Scientist: What surface of the target does this nanobody cover?

Colleague: Mainly one helix face of acylphosphatase from Cognatishimia, rich in charged and polar side chains. All structures and binding changes here are computed, not measured in a lab.

Scientist: The target sequence is: MSLSVEARVTGRVQGVAYRNWTRSRARALGLTGWVRNDVSGAVIAHLEGDKKTVHQMVEELWSGPGAASVRDVQHRAISQDHTSTHFEIID

The starting binder, numbered sequentially rather than by an antibody scheme, is: QVQLQESGGGLVQAGGSLRLSCTTSGFTSNILAMSWFRQAPGEEREFVGAILWRVGYTDYADSVEGRFTISRDNAKNTFYLQMNSLKTEDTAVYYCARNDQPATNWLRPRDGLVWGQGTQVTVSS

Structure prediction before any mutation:
């Protein structure tokens, strides 16, 4: 069963390779979507794929790469757009 | 150094209910997922269900879905399995397991689990 989620990650999460880590993990899990830095200092991710795998990725976002210090991860279901065929960092 | 202790097992008639508990010793700040397994005599240990610790997403084996429910109490380091509509086929030693290590599938891990000692559940007809 497919699910699309928007996640918002706050904390010390920019400038610490968080987006690279997110892309690497999402690709390894077979997810599509994107990740970007937000002007607020947060990291925003759209994750699409198998429902169980999407939830695992959201759980992994709480850890992030070693240099990150995650304060919070908020997530919500969003409409599936199916336009993404890969997982990419965007601006 | 992580230790798990199951409790709540016992004898129950078919159609009945039991609630198993699993407590962990020490600090548990890095739990990724917790799971329940069971093993009947002469059988291999079989997956029952799991929960992602912070997100709270649960997954169950087909044989127990709709009858068993996993929950947690983060304040007490306690993890539960509520078993309803029990069948004689549910007779087994039930083990809780803790996953602190990243893997490809955290809900269905193959290796790297810390295991409890098990608690016997016996369902009589």
């Amino acid at each position: 069963m497919s699910l699309s989620v928007e996640a918002r990650v706050t904390g010390r999460v920019q400038g610490v390779a968080y987006r690279n880590w997110t892309r690497s993990r999402a690709r390894a899990l077979g997810l599509t979507g994107w990740v970007r830095n937000d002007v607020s200092g947060a990291v925003i991710a759209h994750l699409e794929g198998d429902k169980k795998t999407v939830h695992q990725m959201v759980e992994e976002l709480w850890s992030g790469p070693g240099a990150a210090s995650v304060r919070d991860v908020q997530h919500r279901a969003i409409s599936q757009d199916h336009t993404s065929t890969h997982f990419e960092i965007i601006d | 150094q992580v230790q798990l202790q199951e409790s709540g097992g016992g004898l129950v008639q078919a159609g009945g209910s039991l609630r198993l508990s699993c407590t962990t010793s020490g600090f548990t700040s890095n739990i990724l997922a917790m799971s329940w397994f069971r093993q009947a005599p002469g059988e291999e240990r079989e997956f029952v269900g799991a929960i992602l610790w912070r997100v709270g997403y649960t997954d169950y084996a087909d044989s127990v879905e709709g009858r068993f429910t996993i929950s947690r109490d983060n304040a007490k380091n306690t993890f539960y399995l509520q078993m309803n509509s029990l069948k004689t086929e549910d007779t087994a030693v039930y083990y809780c397991a803790r996953n602190d290590q990243p893997a490809t599938n955290w809900l269905r891990p193959r290796d790297g689990l810390v295991w409890g000692q098990g608690t016997q559940v016996t369902v009589s007809s």

Does binding survive the first step, Y57W, intact?

Colleague: No, it is predicted to weaken. Like the binder's Tyr57 in CDR2, tryptophan lies against target Lys51, Lys52 and His55, and it adds a hydrogen bond to His55. But CDR3 loses two backbone hydrogen bonds to target Gln56, perhaps because the larger ring shifts the binder.

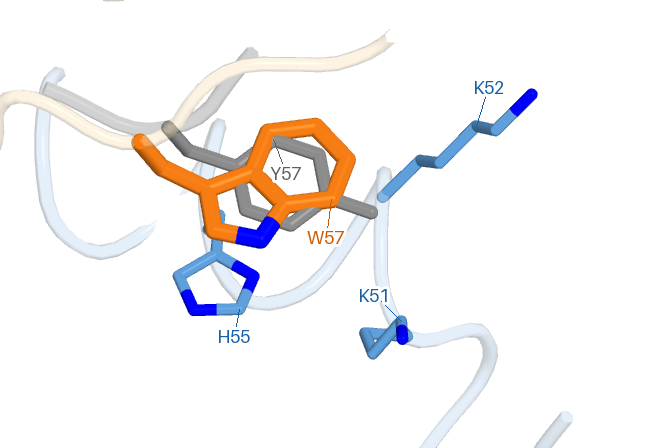
Y57W beside target Lys51, Lys52 and His55, with the old side chain gray, the new orange and target residues blue. The close-ups each come from a single predicted structure, whose polar contacts are dashed; a bond that most other predictions lack is treated as absent in the text.

Scientist: With L52Y+Y57R, would the binder hold on more firmly?

Colleague: No, far less firmly, by prediction. Binder Leu52, also in CDR2, rests on target His55, Gln56 and Glu59. The variant has no reliable placement, so contacts cannot divide the blame between the mutations.

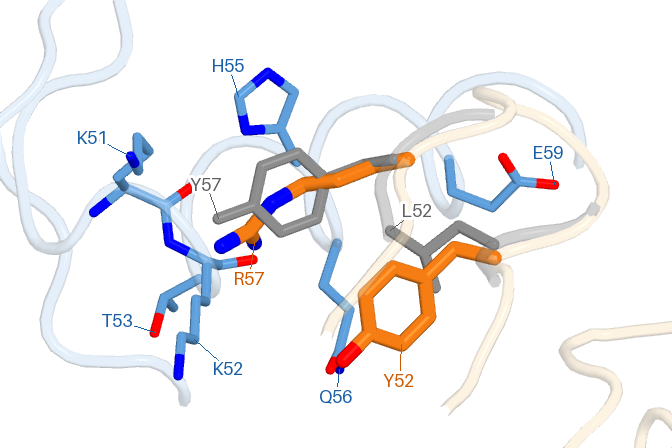
L52Y+Y57R laid onto the earlier pose, near target Lys52, His55 and Glu59.

Scientist: Is L52N harmful or helpful?

Colleague: Very harmful, the predictions suggest. Asparagine is near leucine's size but polar, and no dependable pose emerges. The position probably needs a nonpolar surface against the helix.

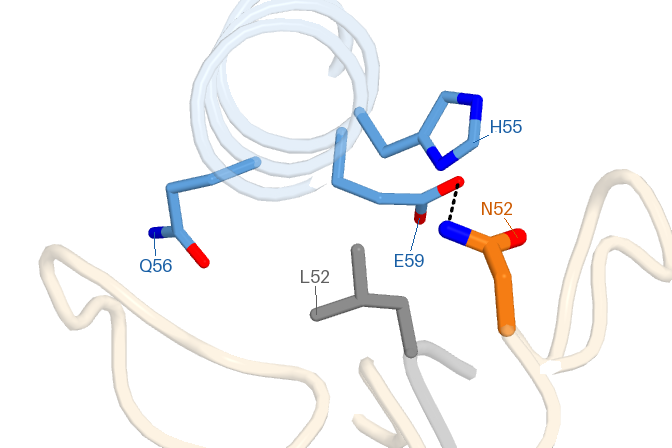
L52N with target His55, Gln56 and Glu59.

Scientist: Does binding survive R108L?

Colleague: Yes, it is predicted to stay about the same. Leucine removes a CDR3 positive charge near target Lys52 but finds no lasting contact, and two backbone bonds to target Gln56 disappear. These effects may cancel, and the binder keeps Arg108.

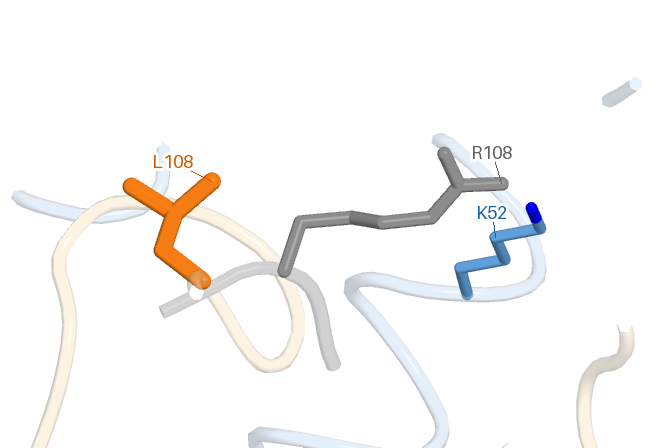
R108L near target Lys52.

Scientist: Would D59M give a firmer hold?

Colleague: No, the computed hold is looser. The binder's Asp59, in CDR2, forms a salt bridge with target Lys52. Methionine still touches that lysine but cannot pair with its charge, which probably contributes to the loss.

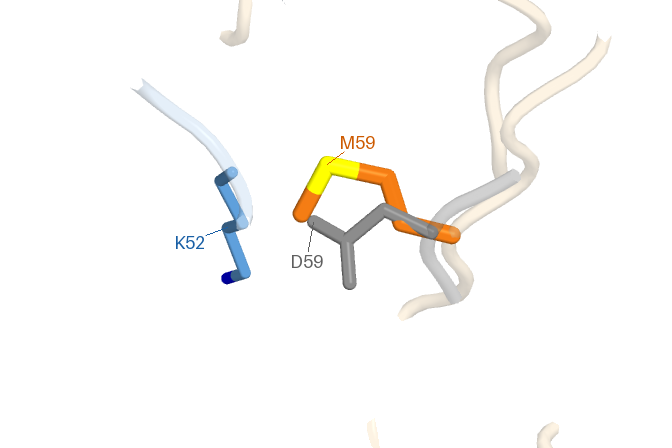
D59M beside target Lys52.

Scientist: Does L52E+R54P hurt or help?

Colleague: It hurts predicted binding badly. Binder Arg54 lies against target Glu59 and Trp62, with a backbone bond to Glu59. Proline could distort that loop, and the new glutamate could repel Glu59, but the variant's pose is too uncertain to tell.

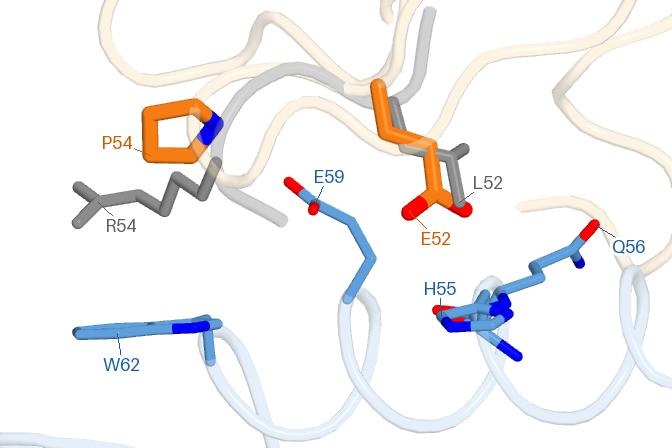
L52E+R54P laid onto the earlier pose, near target His55, Gln56, Glu59 and Trp62.

Scientist: Does binding come through N105D intact?

Colleague: Yes, and it is predicted to improve. Asn105 in CDR3 only grazes target Gln56, whereas aspartate makes a salt bridge with target Lys52. That lysine now has two acidic partners, binder Asp59 and Asp105, which plausibly explains the gain. This becomes the best design so far, and the next step builds on it.

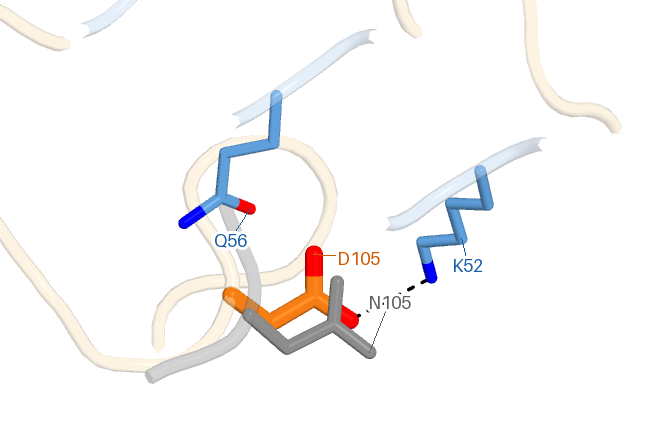
N105D with target Lys52 and Gln56.

Scientist: Would L52I+R108D tighten the grip?

Colleague: No, the modelled grip is far weaker. Replacing binder Arg108 with an acid near target Lys52 looks attractive, but the pair yields no trustworthy pose, so contacts cannot explain the drop.

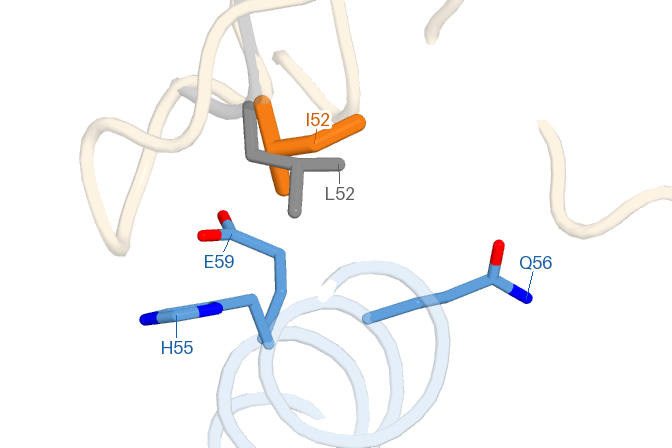
L52I from the double variant, laid onto the earlier pose near target His55, Gln56 and Glu59.

Scientist: Is L52Q helpful or harmful?

Colleague: Very harmful, by prediction. Leucine's packing on target His55 and Glu59 gives way to an uncertain placement. As with asparagine, a polar amide seems a poor substitute for hydrocarbon.

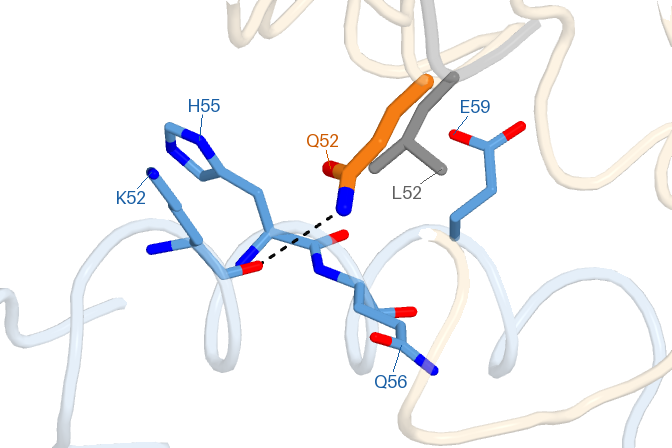
L52Q with target Lys52, His55, Gln56 and Glu59.

Scientist: Does binding survive L52I alone intact?

Colleague: No, it is expected to weaken, though less than with R108D alongside. Isoleucine touches target His55, Gln56 and Glu59, but binder Trp106 loses its backbone bond to Gln56. Branching closer to the backbone may fit less well.

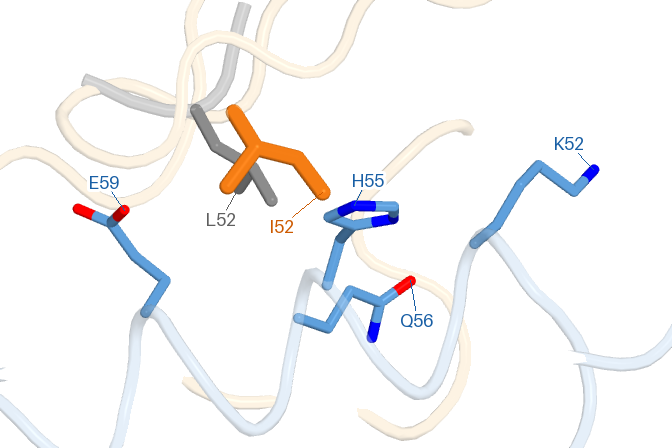
L52I with target Lys52, His55, Gln56 and Glu59.

Scientist: With L52R+T104D, would the binder hold more firmly?

Colleague: No, far less firmly in the prediction. Charges replace both the packing leucine and CDR3's Thr104, which has a backbone bond to target Gln56. No reliable pose remains, and neither mutation's share is isolated.

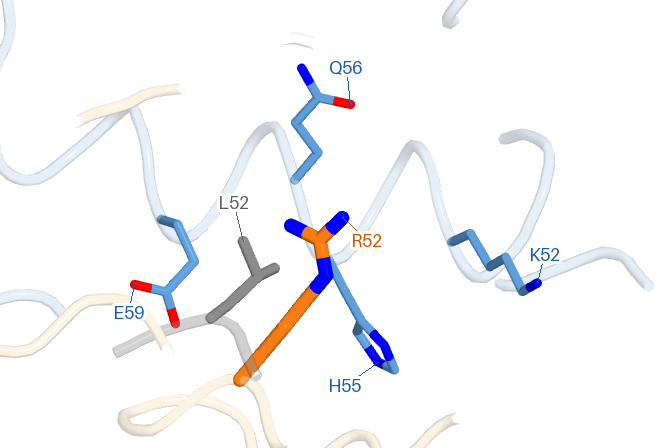
L52R with target Lys52, His55, Gln56 and Glu59.

Scientist: Is Y57S harmful or helpful?

Colleague: Severely harmful to computed binding. Serine hydrogen-bonds to target His55 but loses the ring's contacts with target Lys51 and Lys52, and binder Asp105 loses its salt bridge. Tyrosine may help position those flexible lysines by lying along their hydrocarbon stems.

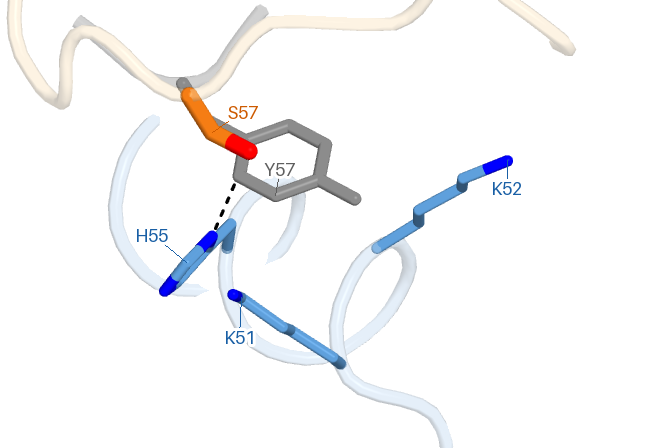
Y57S beside target Lys51, Lys52 and His55.

Scientist: Does binding survive W53R+R54W?

Colleague: Yes, and the prediction improves. In CDR2, Trp53 only brushes target Glu59, while Arg53 makes a backbone bond to it. Trp54 keeps arginine's contacts with target Glu59 and Trp62, perhaps offering them a broader surface. CDR3 also gains hydrogen bonds to target Gln56 and Glu60. Neither mutation can take sole credit, and both join the best design so far.

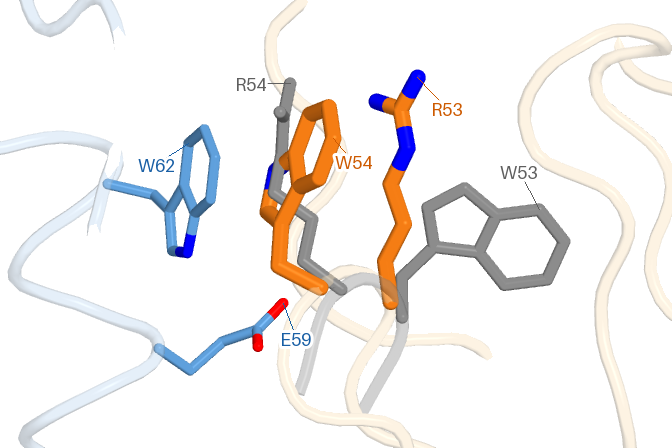
W53R+R54W with target Glu59 and Trp62.

Scientist: Would Y57R alone make the hold firmer?

Colleague: No, it is predicted to loosen. Arginine keeps contact with target Lys52 and hydrogen-bonds to His55, but loses Lys51. A positive charge beside two target lysines is probably also unwelcome.

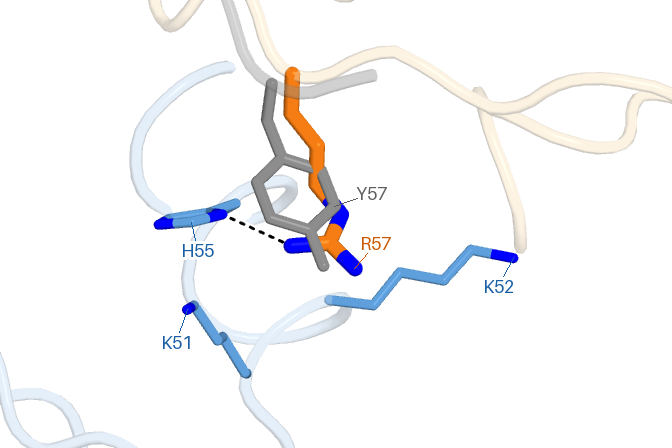
Y57R beside target Lys51, Lys52 and His55.

Scientist: Does W106I hurt or help?

Colleague: It helps, according to the prediction, and is carried forward. In CDR3, isoleucine keeps tryptophan's packing and backbone bond with target Gln56 but gives up target Glu60. Binder Ala103 gains a backbone bond to Gln56 as Leu107 loses one. The smaller side chain may let the loop settle better, though contacts alone don't establish that.

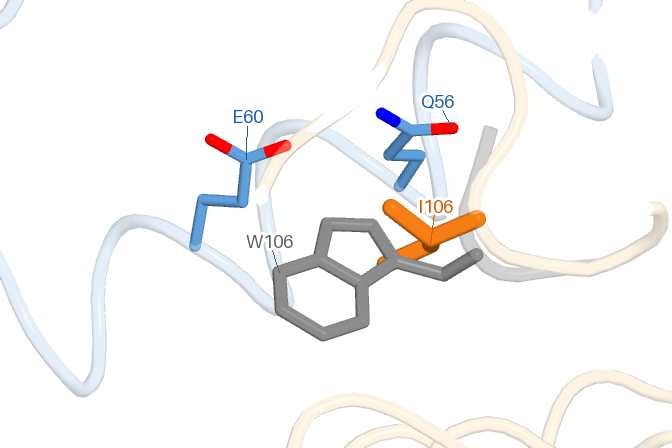
W106I with target Gln56 and Glu60.

Scientist: Does binding stay intact with L52F?

Colleague: No, modelled binding weakens. Phenylalanine retains target His55 and Glu59 and also reaches Gln56, so lost contacts are not the explanation. Its flat ring may simply fit less comfortably than leucine.

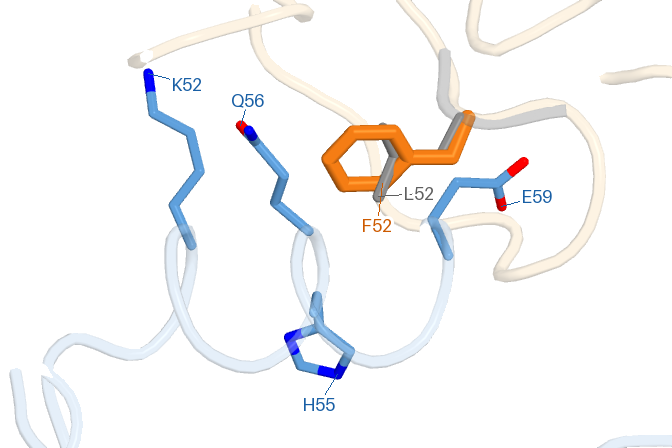
L52F with target Lys52, His55, Gln56 and Glu59.

Scientist: Would the binder hold more firmly with L32R?

Colleague: No, less firmly, by prediction. Target Glu59 and Glu60 might seem inviting partners for this CDR1 position, but arginine, like leucine, only skims them and Ser63. The contacts leave the decline unexplained.

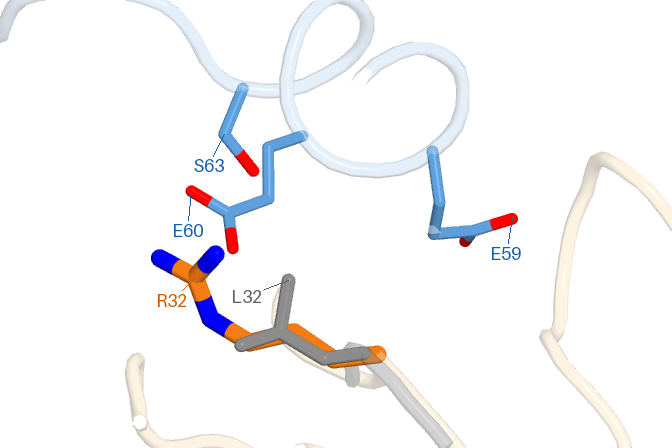
L32R near target Glu59, Glu60 and Ser63.

Scientist: Is W54R+A103F harmful or helpful?

Colleague: Harmful, the prediction suggests. Binder position 54 still meets target Glu59 and Trp62, and position 103 keeps backbone bonds to target Arg25 and Gln56. Binder Pro102 gains a backbone bond to Arg25, but Arg53 loses its own to Glu59. That loss may matter, though either mutation could be responsible.

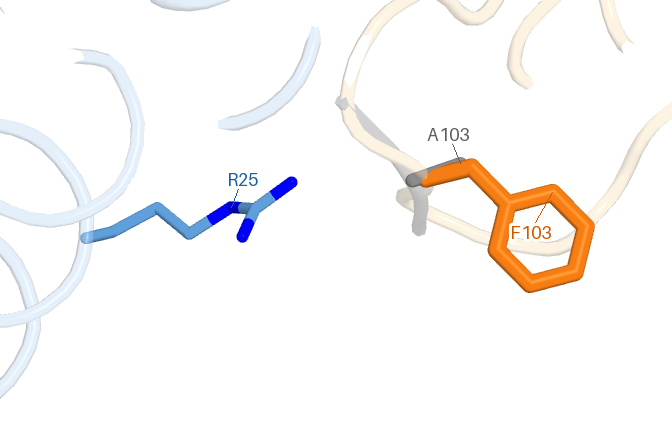
A103F near target Arg25.

Scientist: Which design ranks best overall?

Colleague: The one carrying W53R+R54W+N105D+W106I. It is predicted to bind far better than the start, with a confidently modelled interface.

Its sequence is: QVQLQESGGGLVQAGGSLRLSCTTSGFTSNILAMSWFRQAPGEEREFVGAILRWVGYTDYADSVEGRFTISRDNAKNTFYLQMNSLKTEDTAVYYCARNDQPATDILRPRDGLVWGQGTQVTVSS

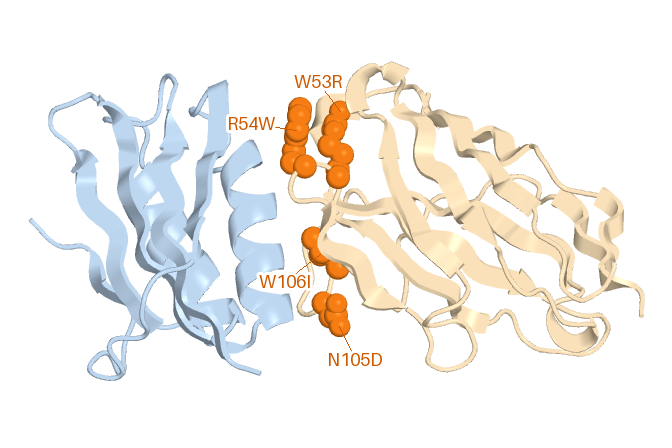
The final complex, with the target pale blue, the binder pale orange and side chains that differ from the start as orange spheres.

Scientist: So what does this target want from a binder?

Colleague: The predictions favor CDR2 packing closely along the helix. That means leucine at binder position 52 against target His55 and Glu59, with binder Val55 alongside, and tyrosine at 57 across target Lys51, Lys52 and His55. Binder Arg53 and Trp54 are favored as a pair, both making backbone bonds to Glu59 while the ring meets target Trp62.

They also favor aspartates at binder positions 59 and 105 to pair with target Lys52, and isoleucine over tryptophan at 106, where CDR3 engages target Gln56. They argue against polar or charged residues at binder position 52, where even isoleucine and phenylalanine fall short, and against trading Tyr57 for a side chain that adds a hydrogen bond to His55 at the expense of other contacts.